Student: The target is the ATP-cone domain of the transcriptional repressor NrdR from Lactobacillus delbrueckii subsp. bulgaricus.

Target sequence: LLVIKNDGTREAFSREKILNGVAAACQKRPVTSEQLNKLVDNVENRIRAKGVSEIYSKEIGELVMDQLADIDDVAYIRFASIYRQFTDMSS

Starting nanobody: QVQLQESGGGLVQAGGSLRLSCAASGNITSSNPMGWYRQAPGKEREFVAGIRGGGTKYADSVKGRFTISRDNAKNTVYLQMNSLKPEDTAVYYCAAVDLDDFLVYWGQGTQVTVSS

In silico complex, binder last:
Amino acid sequence: LLVIKNDGTREAFSREKILNGVAAACQKRPVTSEQLNKLVDNVENRIRAKGVSEIYSKEIGELVMDQLADIDDVAYIRFASIYRQFTDMSS
Amino acid sequence: QVQLQESGGGLVQAGGSLRLSCAASGNITSSNPMGWYRQAPGKEREFVAGIRGGGTKYADSVKGRFTISRDNAKNTVYLQMNSLKPEDTAVYYCAAVDLDDFLVYWGQGTQVTVSS
């Protein structure tokens, strides 16, 4: 599984990158490491269910936001407000 | 390790101007979005301006007064602040974003104080 990055290059999928990003968004929030790992497992499962060999990083970001909204509203708002502020630029 | 270093803050009278700088080090390139946020006492940190590639974005409260720009050779982002008002008083934070790793990097902040 390859991730198509915002500059058009490809890299191997990494659950650790997603985990690190959502952990940072949830800093000082009542979200456990178990919840974060389950979030990443769910994102990974949804990607694999698509049956594709490549996925855009933007699509991963959308899946992460969907999962985060179910876990913690404040973390979701913080993540989405930063992420969407910049994903909409120059696209 | 990514590090962001802000400079250029200070005390200025209303109507005056300041220019903030944010030098980025580490793996931040010209393709990484960068921007400015600010936090006034007792308020939440709020978006001020962002730059990605050639595109810019501004909060409504600063449009027409603030200009964000980037020097790719120096890996530095600037915020030109004109027609400053007391309500612009805040700690200004530089941010850099890795959209592919879902990470936001922050500077330590620089104080801007606008006196009446």
């Amino acid at each position: 599984l390859l991730v198509i990055k915002n500059d058009g290059t490809r890299e191997a999928f990494s659950r650790e990158k997603i985990l690190n990003g959502v952990a940072a968004a949830c800093q000082k929030r009542p979200v456990t490491s178990e919840q974060l790992n389950k979030l990443v497992d769910n994102v990974e499962n949804r990607i694999r269910a698509k049956g594709v060999s490549e996925i855009y990083s933007k699509e991963i970001g959308e899946l992460v936001m969907d999962q985060l909204a179910d876990i913690d509203d404040v973390a979701y708002i913080r993540f989405a407000s930063i992420y969407r502020q910049f994903t909409d630029m120059s696209s | 390790q990514v590090q962001l270093q802000e400079s250029g803050g200070g005390l200025v009278q209303a109507g005056g101007s300041l220019r903030l700088s944010c030098a980025a080090s580490g793996n931040i390139t010209s393709s990484n979005p960068m921007g400015w946020y600010r936090q006034a006492p007792g308020k939440e940190r709020e978006f001020v301006a962002g730059i990605r590639g050639g595109g810019t974005k501004y909060a409504d409260s600063v449009k027409g007064r603030f200009t964000i720009s980037r020097d790719n050779a120096k890996n530095t982002v600037y915020l030109q602040m004109n027609s400053l008002k007391p309500e612009d008083t805040a700690v200004y934070y530089c941010a850099a974003v890795d959209l592919d790793d879902f990470l936001v990097y922050w500077g330590q902040g620089t104080q801007v104080t606008v006196s009446s």

All structures and effects on binding here are computed, with nothing measured in an assay.

Numbering each chain sequentially, should I expect the nanobody replacement I51F to leave binding intact, or change it?

Tutor: Expect a large change for the worse. I51, in CDR2, only grazes the target's F86 and M89, yet with phenylalanine no reliable complex emerges. Such slight contacts do not explain the loss, though the larger ring may disturb the nanobody's own packing.

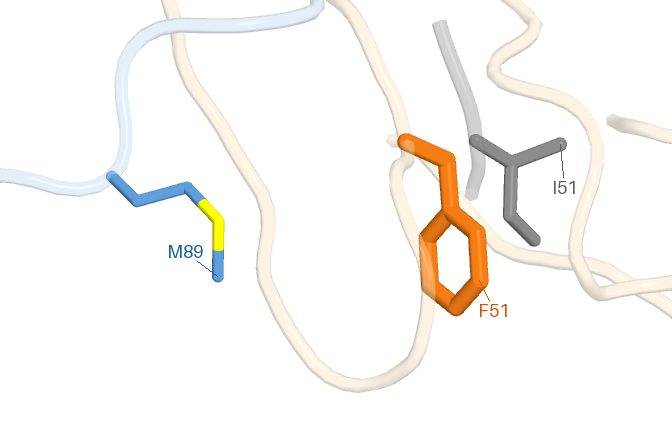
I51F beside target M89, with the old side chain gray, the new one orange and target residues blue. The close-ups each come from a single predicted structure, whose polar contacts are dashed; the description keeps to bonds found in a majority of the models.

Student: Is the V97Y variant worth synthesizing if my goal is tighter binding?

Tutor: No, it is predicted to bind far worse. V97 in CDR3 rests against the target's F86, and the variant finds no convincing placement. Tyrosine is probably too bulky for that space.

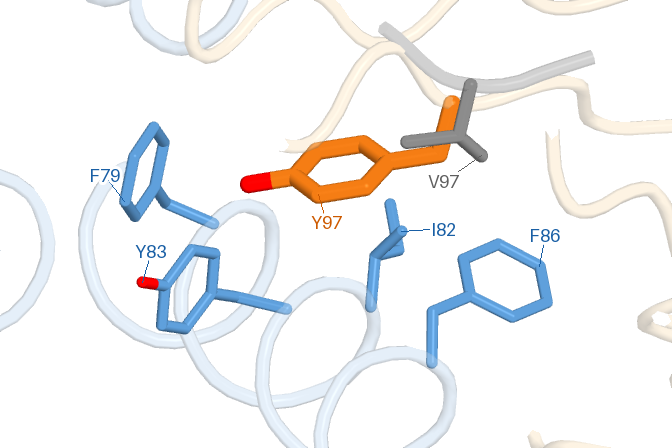
V97Y with target F79, I82, Y83 and F86.

Student: Would G54T be preferred over the running best?

Tutor: No, their predicted binding is about equal. G54 in CDR2 has no lasting contact, and threonine merely brushes the target's S91. The starting design remains the running best.

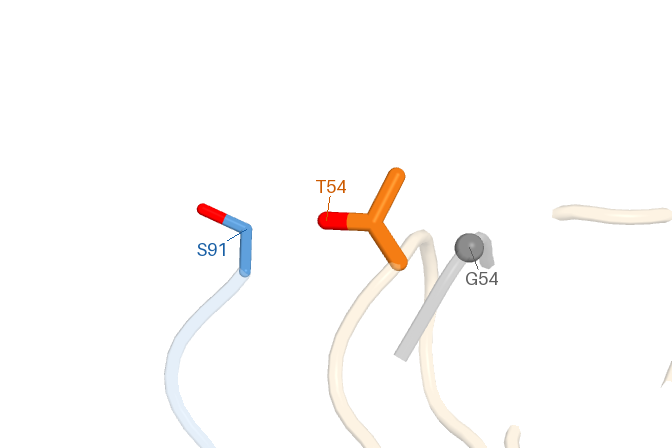
G54T with target S91.

Student: Will the target be bound less tightly after V104T?

Tutor: No, more tightly in the prediction, so this becomes the running best. Both side chains at this CDR3 position lie against the target's I82. Elsewhere, binder V97 now reaches I82, and framework Y37 gains a hydrogen bond to the backbone of target S81. Threonine keeps valine's branched shape while swapping a methyl for a hydroxyl, which may let its neighbours settle differently.

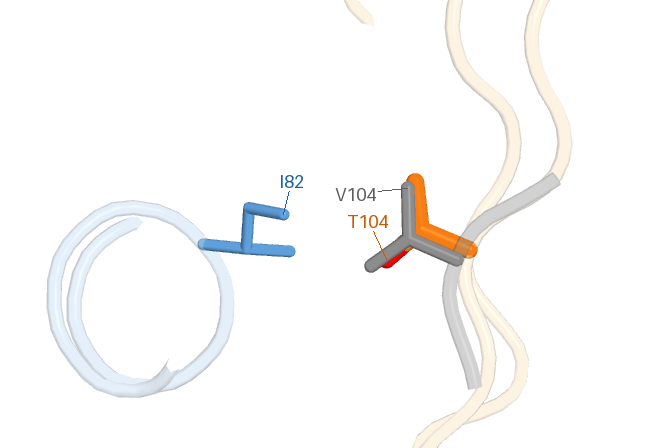
V104T with target I82.

Student: Is binding gained or reduced with L99V?

Tutor: Predicted binding is greatly reduced. L99 in CDR3 touches the target's N6, Y83, F86 and T87, whereas valine yields no dependable complex. Being a carbon shorter, it probably cannot fill that patch.

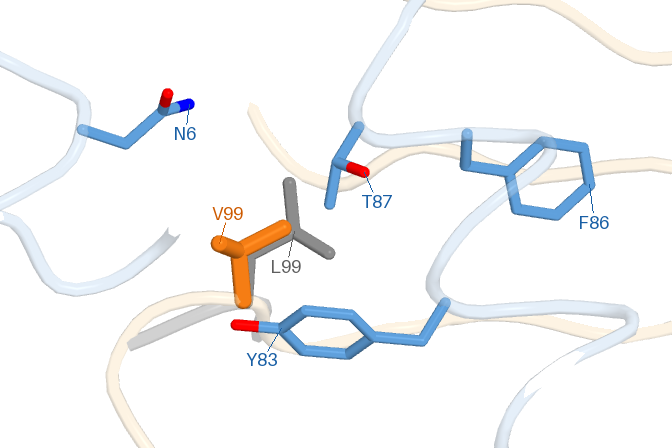
L99V with target N6, Y83, F86 and T87.

Student: Should I expect L99Y to preserve binding, or change it?

Tutor: Expect it to become much worse. Leucine's fit against those same residues again gives way to an uncertain arrangement. With both smaller and larger side chains faring badly, the site appears to select for shape.

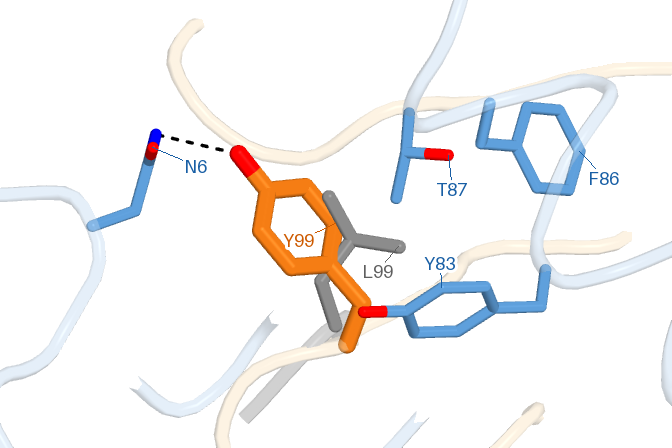
L99Y with target N6, Y83, F86 and T87.

Student: Is G55R worth making for tighter binding?

Tutor: Probably not, as computed binding looks unchanged. In CDR2, arginine leans on the target's M89, which glycine hardly reaches, and binder Y37 picks up target I82. The added contacts bring no clear benefit, so G55 stays.

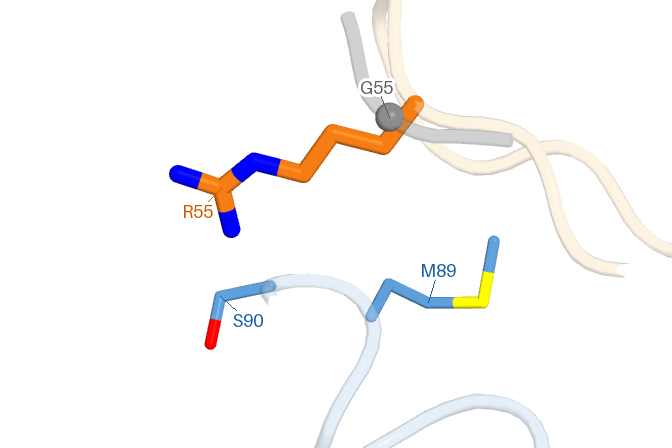
G55R with target M89 and S90.

Student: Would a variant combining R52Y, D101L and T104F be preferred over the running best?

Tutor: No, the running best is predicted to bind far better. Its R52, in CDR2, hydrogen-bonds to target N6 and the backbone of F86 and M89. In CDR3, D101 forms a salt bridge with target K17, though near the like-charged E11, and T104 touches target I82. The variant has no trustworthy bound structure. Lost polar bonds or added bulk could be responsible, but no single replacement can be blamed.

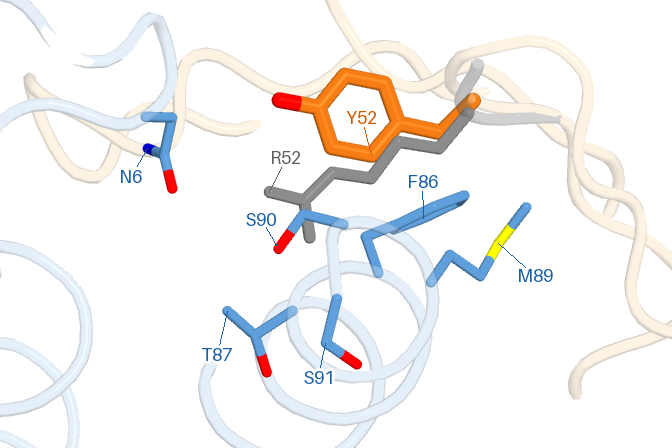
R52Y with target N6, F86, T87, M89, S90 and S91.

Student: Will the target be held less tightly after R52T alone?

Tutor: Yes, less tightly, as modelled. Threonine keeps the packing and backbone hydrogen bond with target M89 but loses the bonds to N6 and F86. It seems to lack arginine's reach and multiple donors, and a new contact between binder F102 and target K17 does not compensate.

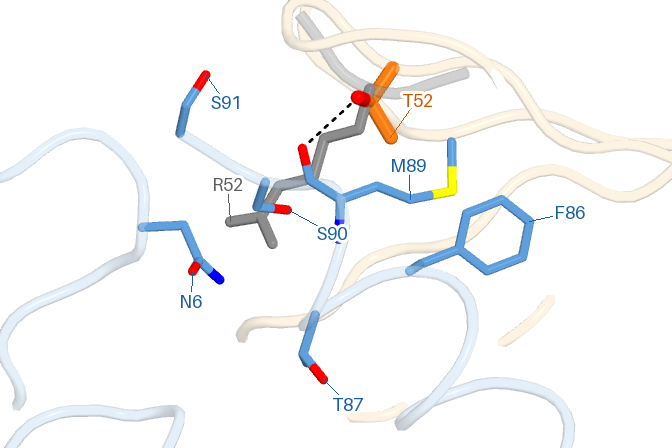
R52T with target N6, F86, T87, M89, S90 and S91.

Student: Is binding gained or reduced with P33M?

Tutor: Gained, by prediction, and M33 joins T104 in the running best. This CDR1 position sits against the target's F86 either way. In the framework, Y37 gains packing with target S81 and I82, and E44 forms a salt bridge with target R78, while binder L99 loses touch with target N6. That suggests a small shift of the whole interface.

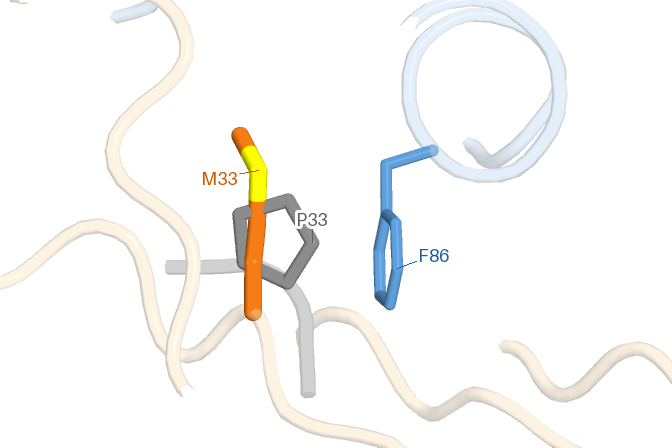
P33M with target F86.

Student: Should I expect M33Y to leave binding intact, or change it?

Tutor: Expect a change for the worse, so M33 is kept. Tyrosine meets the target's F86 as methionine does, and the contacts leave the difference unexplained.

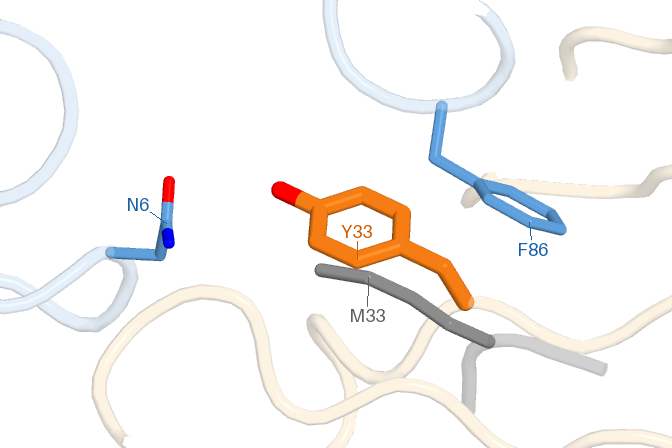
M33Y with target N6 and F86.

Student: Is the variant with G50D, R52G and T56V worth synthesizing?

Tutor: No, its predicted binding is far worse, with no settled placement on the target. Of these CDR2 residues, G50 skims target F86 and M89, and T56 skims M89. R52 supplies its hydrogen bonds and lies against target M89 and S90. Removing it is a plausible cause, but so is placing a charge beside hydrophobic residues, and the three effects cannot be separated.

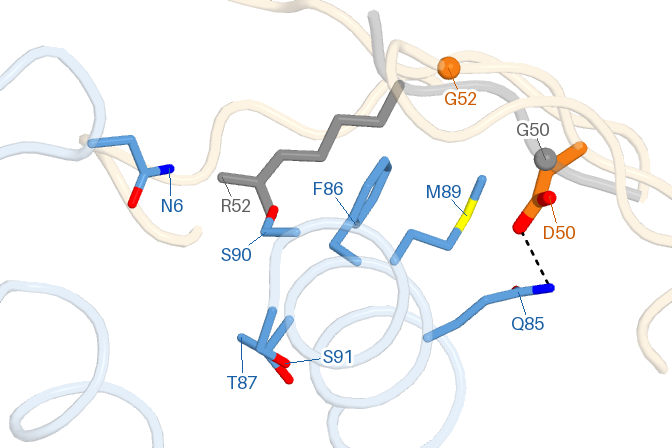
R52G and G50D with target residues including N6, Q85, F86 and M89.

Student: Would F102T engage the target better than the running best?

Tutor: No, the running best is expected to bind far better. F102 in CDR3 nestles among the target's K17, I18, I60, G61, F79 and Y83. Small, polar threonine presumably leaves this largely hydrophobic pocket unfilled, and no credible complex results.

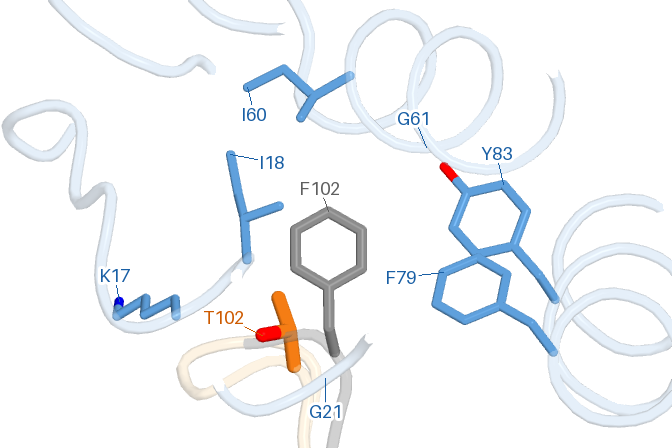
F102T laid onto the earlier design's pose, with target K17, I18, G21, I60, G61, F79 and Y83.

Student: Will the target be bound less tightly after T104A?

Tutor: Yes, much less tightly in the prediction. Threonine covers the target's I82, whereas alanine leaves the binding arrangement uncertain. Valine also makes that contact, so alanine is probably too small.

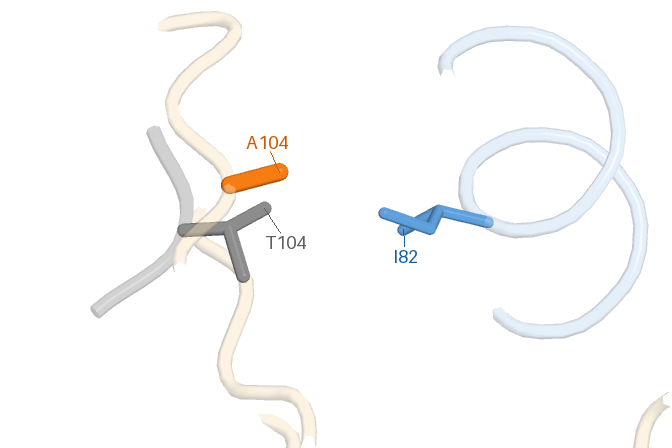
T104A with target I82.

Student: Is binding gained or reduced with M33P, G55S and K57G together?

Tutor: Modelled binding is gained, and all three are carried forward. The restored proline still touches target F86. In CDR2, S55 turns a glancing contact with target M89 into packing and hydrogen-bonds to the backbone of S90. K57G gives up a hydrogen bond to target Q85, packing with Q85 and M89, and a salt bridge with D88, leaving only a faint touch on M89.

Meanwhile, target Y83 gains packing from binder V97 and hydrogen bonds from the backbone of F102 and L103, while binder L99 loses target T87. The interface may be reseating, but no one replacement can take the credit.

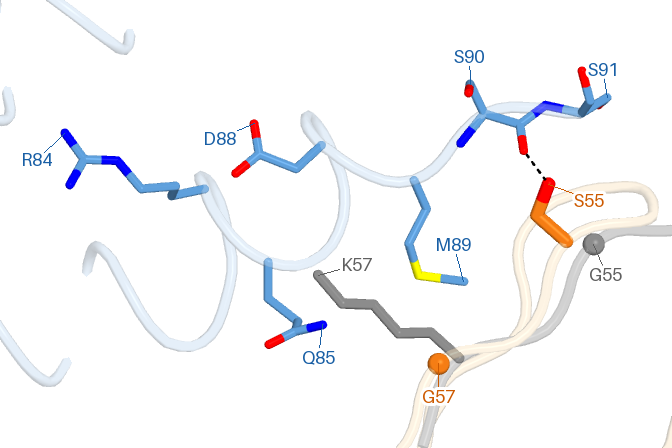
K57G and G55S with target R84, Q85, D88, M89, S90 and S91.

Student: Should I expect L99I to leave binding as it is, or change it?

Tutor: Expect weaker binding, so L99 stays. Leucine touches the target's Y83 and F86, while isoleucine keeps only F86. They are the same size, so branching nearer the backbone probably costs the reach to Y83.

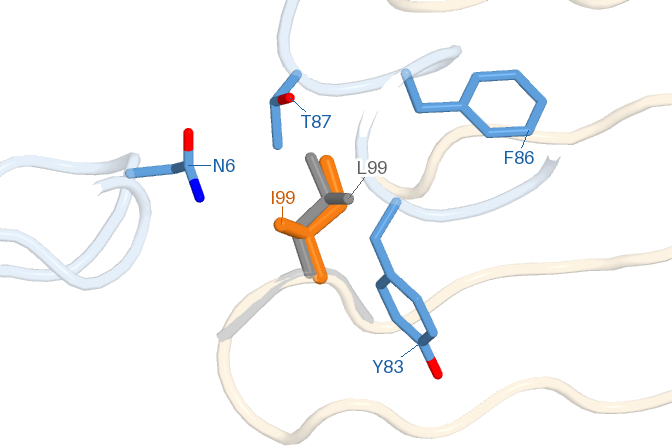
L99I with target N6, Y83, F86 and T87.

Student: Is D98I worth synthesizing for tighter binding?

Tutor: Likely yes, since predicted binding improves, and it becomes the running best. D98 in CDR3 scarcely meets the target's Y83, and isoleucine has no persistent target contact, so contacts do not explain the gain. An effect on the loop's shape or charge is possible.

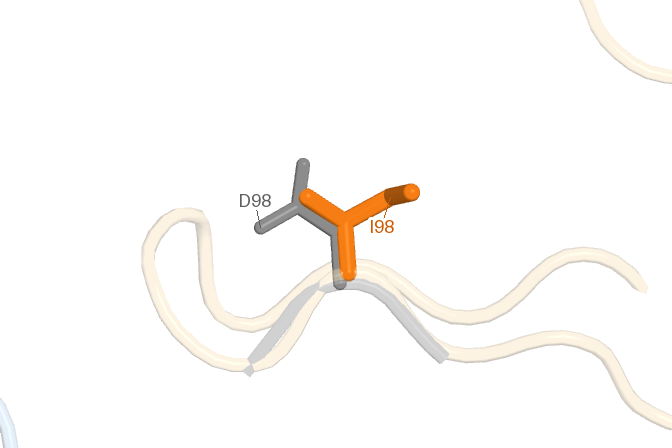
D98I, with no target residue close enough to be drawn.

Student: Would R52E be preferred over the running best?

Tutor: No, the running best is predicted to bind better. Glutamate loses arginine's hydrogen bonds to target N6, F86 and M89 and its packing against M89 and S91, only brushing M89 and S90. Binder S55 also loses its bond to S90. A carboxylate cannot donate hydrogen bonds to backbone carbonyls, which probably contributes.

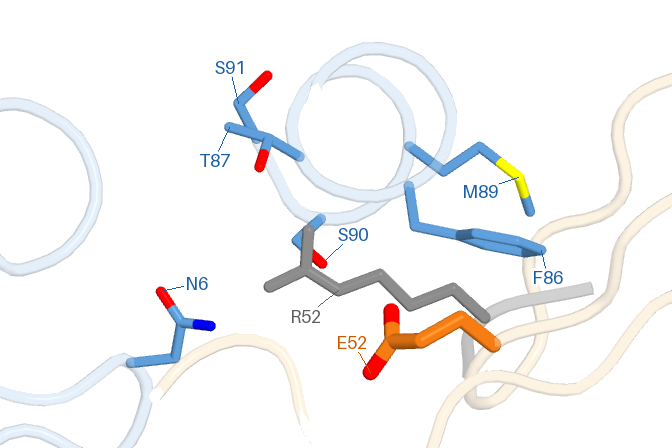
R52E with target N6, F86, T87, M89, S90 and S91.

Student: Which design is best overall?

Tutor: The one carrying G55S, K57G, D98I and V104T. It is predicted to bind far better than the start, with a confidently modelled interface.

Final sequence: QVQLQESGGGLVQAGGSLRLSCAASGNITSSNPMGWYRQAPGKEREFVAGIRGGSTGYADSVKGRFTISRDNAKNTVYLQMNSLKPEDTAVYYCAAVILDDFLTYWGQGTQVTVSS

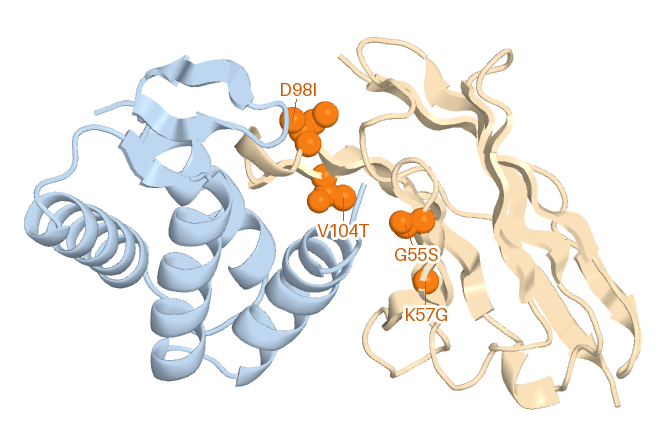
The final complex, with the target pale blue, the binder pale orange and side chains that differ from the start as orange spheres.

Student: What does this target want from a binder?

Tutor: The predictions favor closely fitted hydrophobic side chains in CDR3: an aromatic F102 in the pocket lined by target I18, I60, F79 and Y83, leucine at 99 across Y83 and F86, and a compact V97 against I82 and F86. Binder position 104 suits a small branched residue on target I82, with threonine ahead of valine. At binder position 33, proline and methionine both serve against target F86.

Polar contacts surround that core. The predictions favor a long hydrogen-bond donor, R52, for target N6 and the backbone of F86 and M89. Binder S55 and G57 are supported only in combination, alongside the return to P33, and I98 helps without steady contact. The final complex also pairs binder D100 with target N6 and S57, D101 with K17, Y37 with S81, E44 with R78 and F47 with Q85, though no variant isolates their contributions.

The predictions disfavor aromatic replacements at binder positions 33, 51, 97 and 99, shrinking 99, 102 or 104, moving the branch point at 99, and trading R52 for a short or acidic side chain.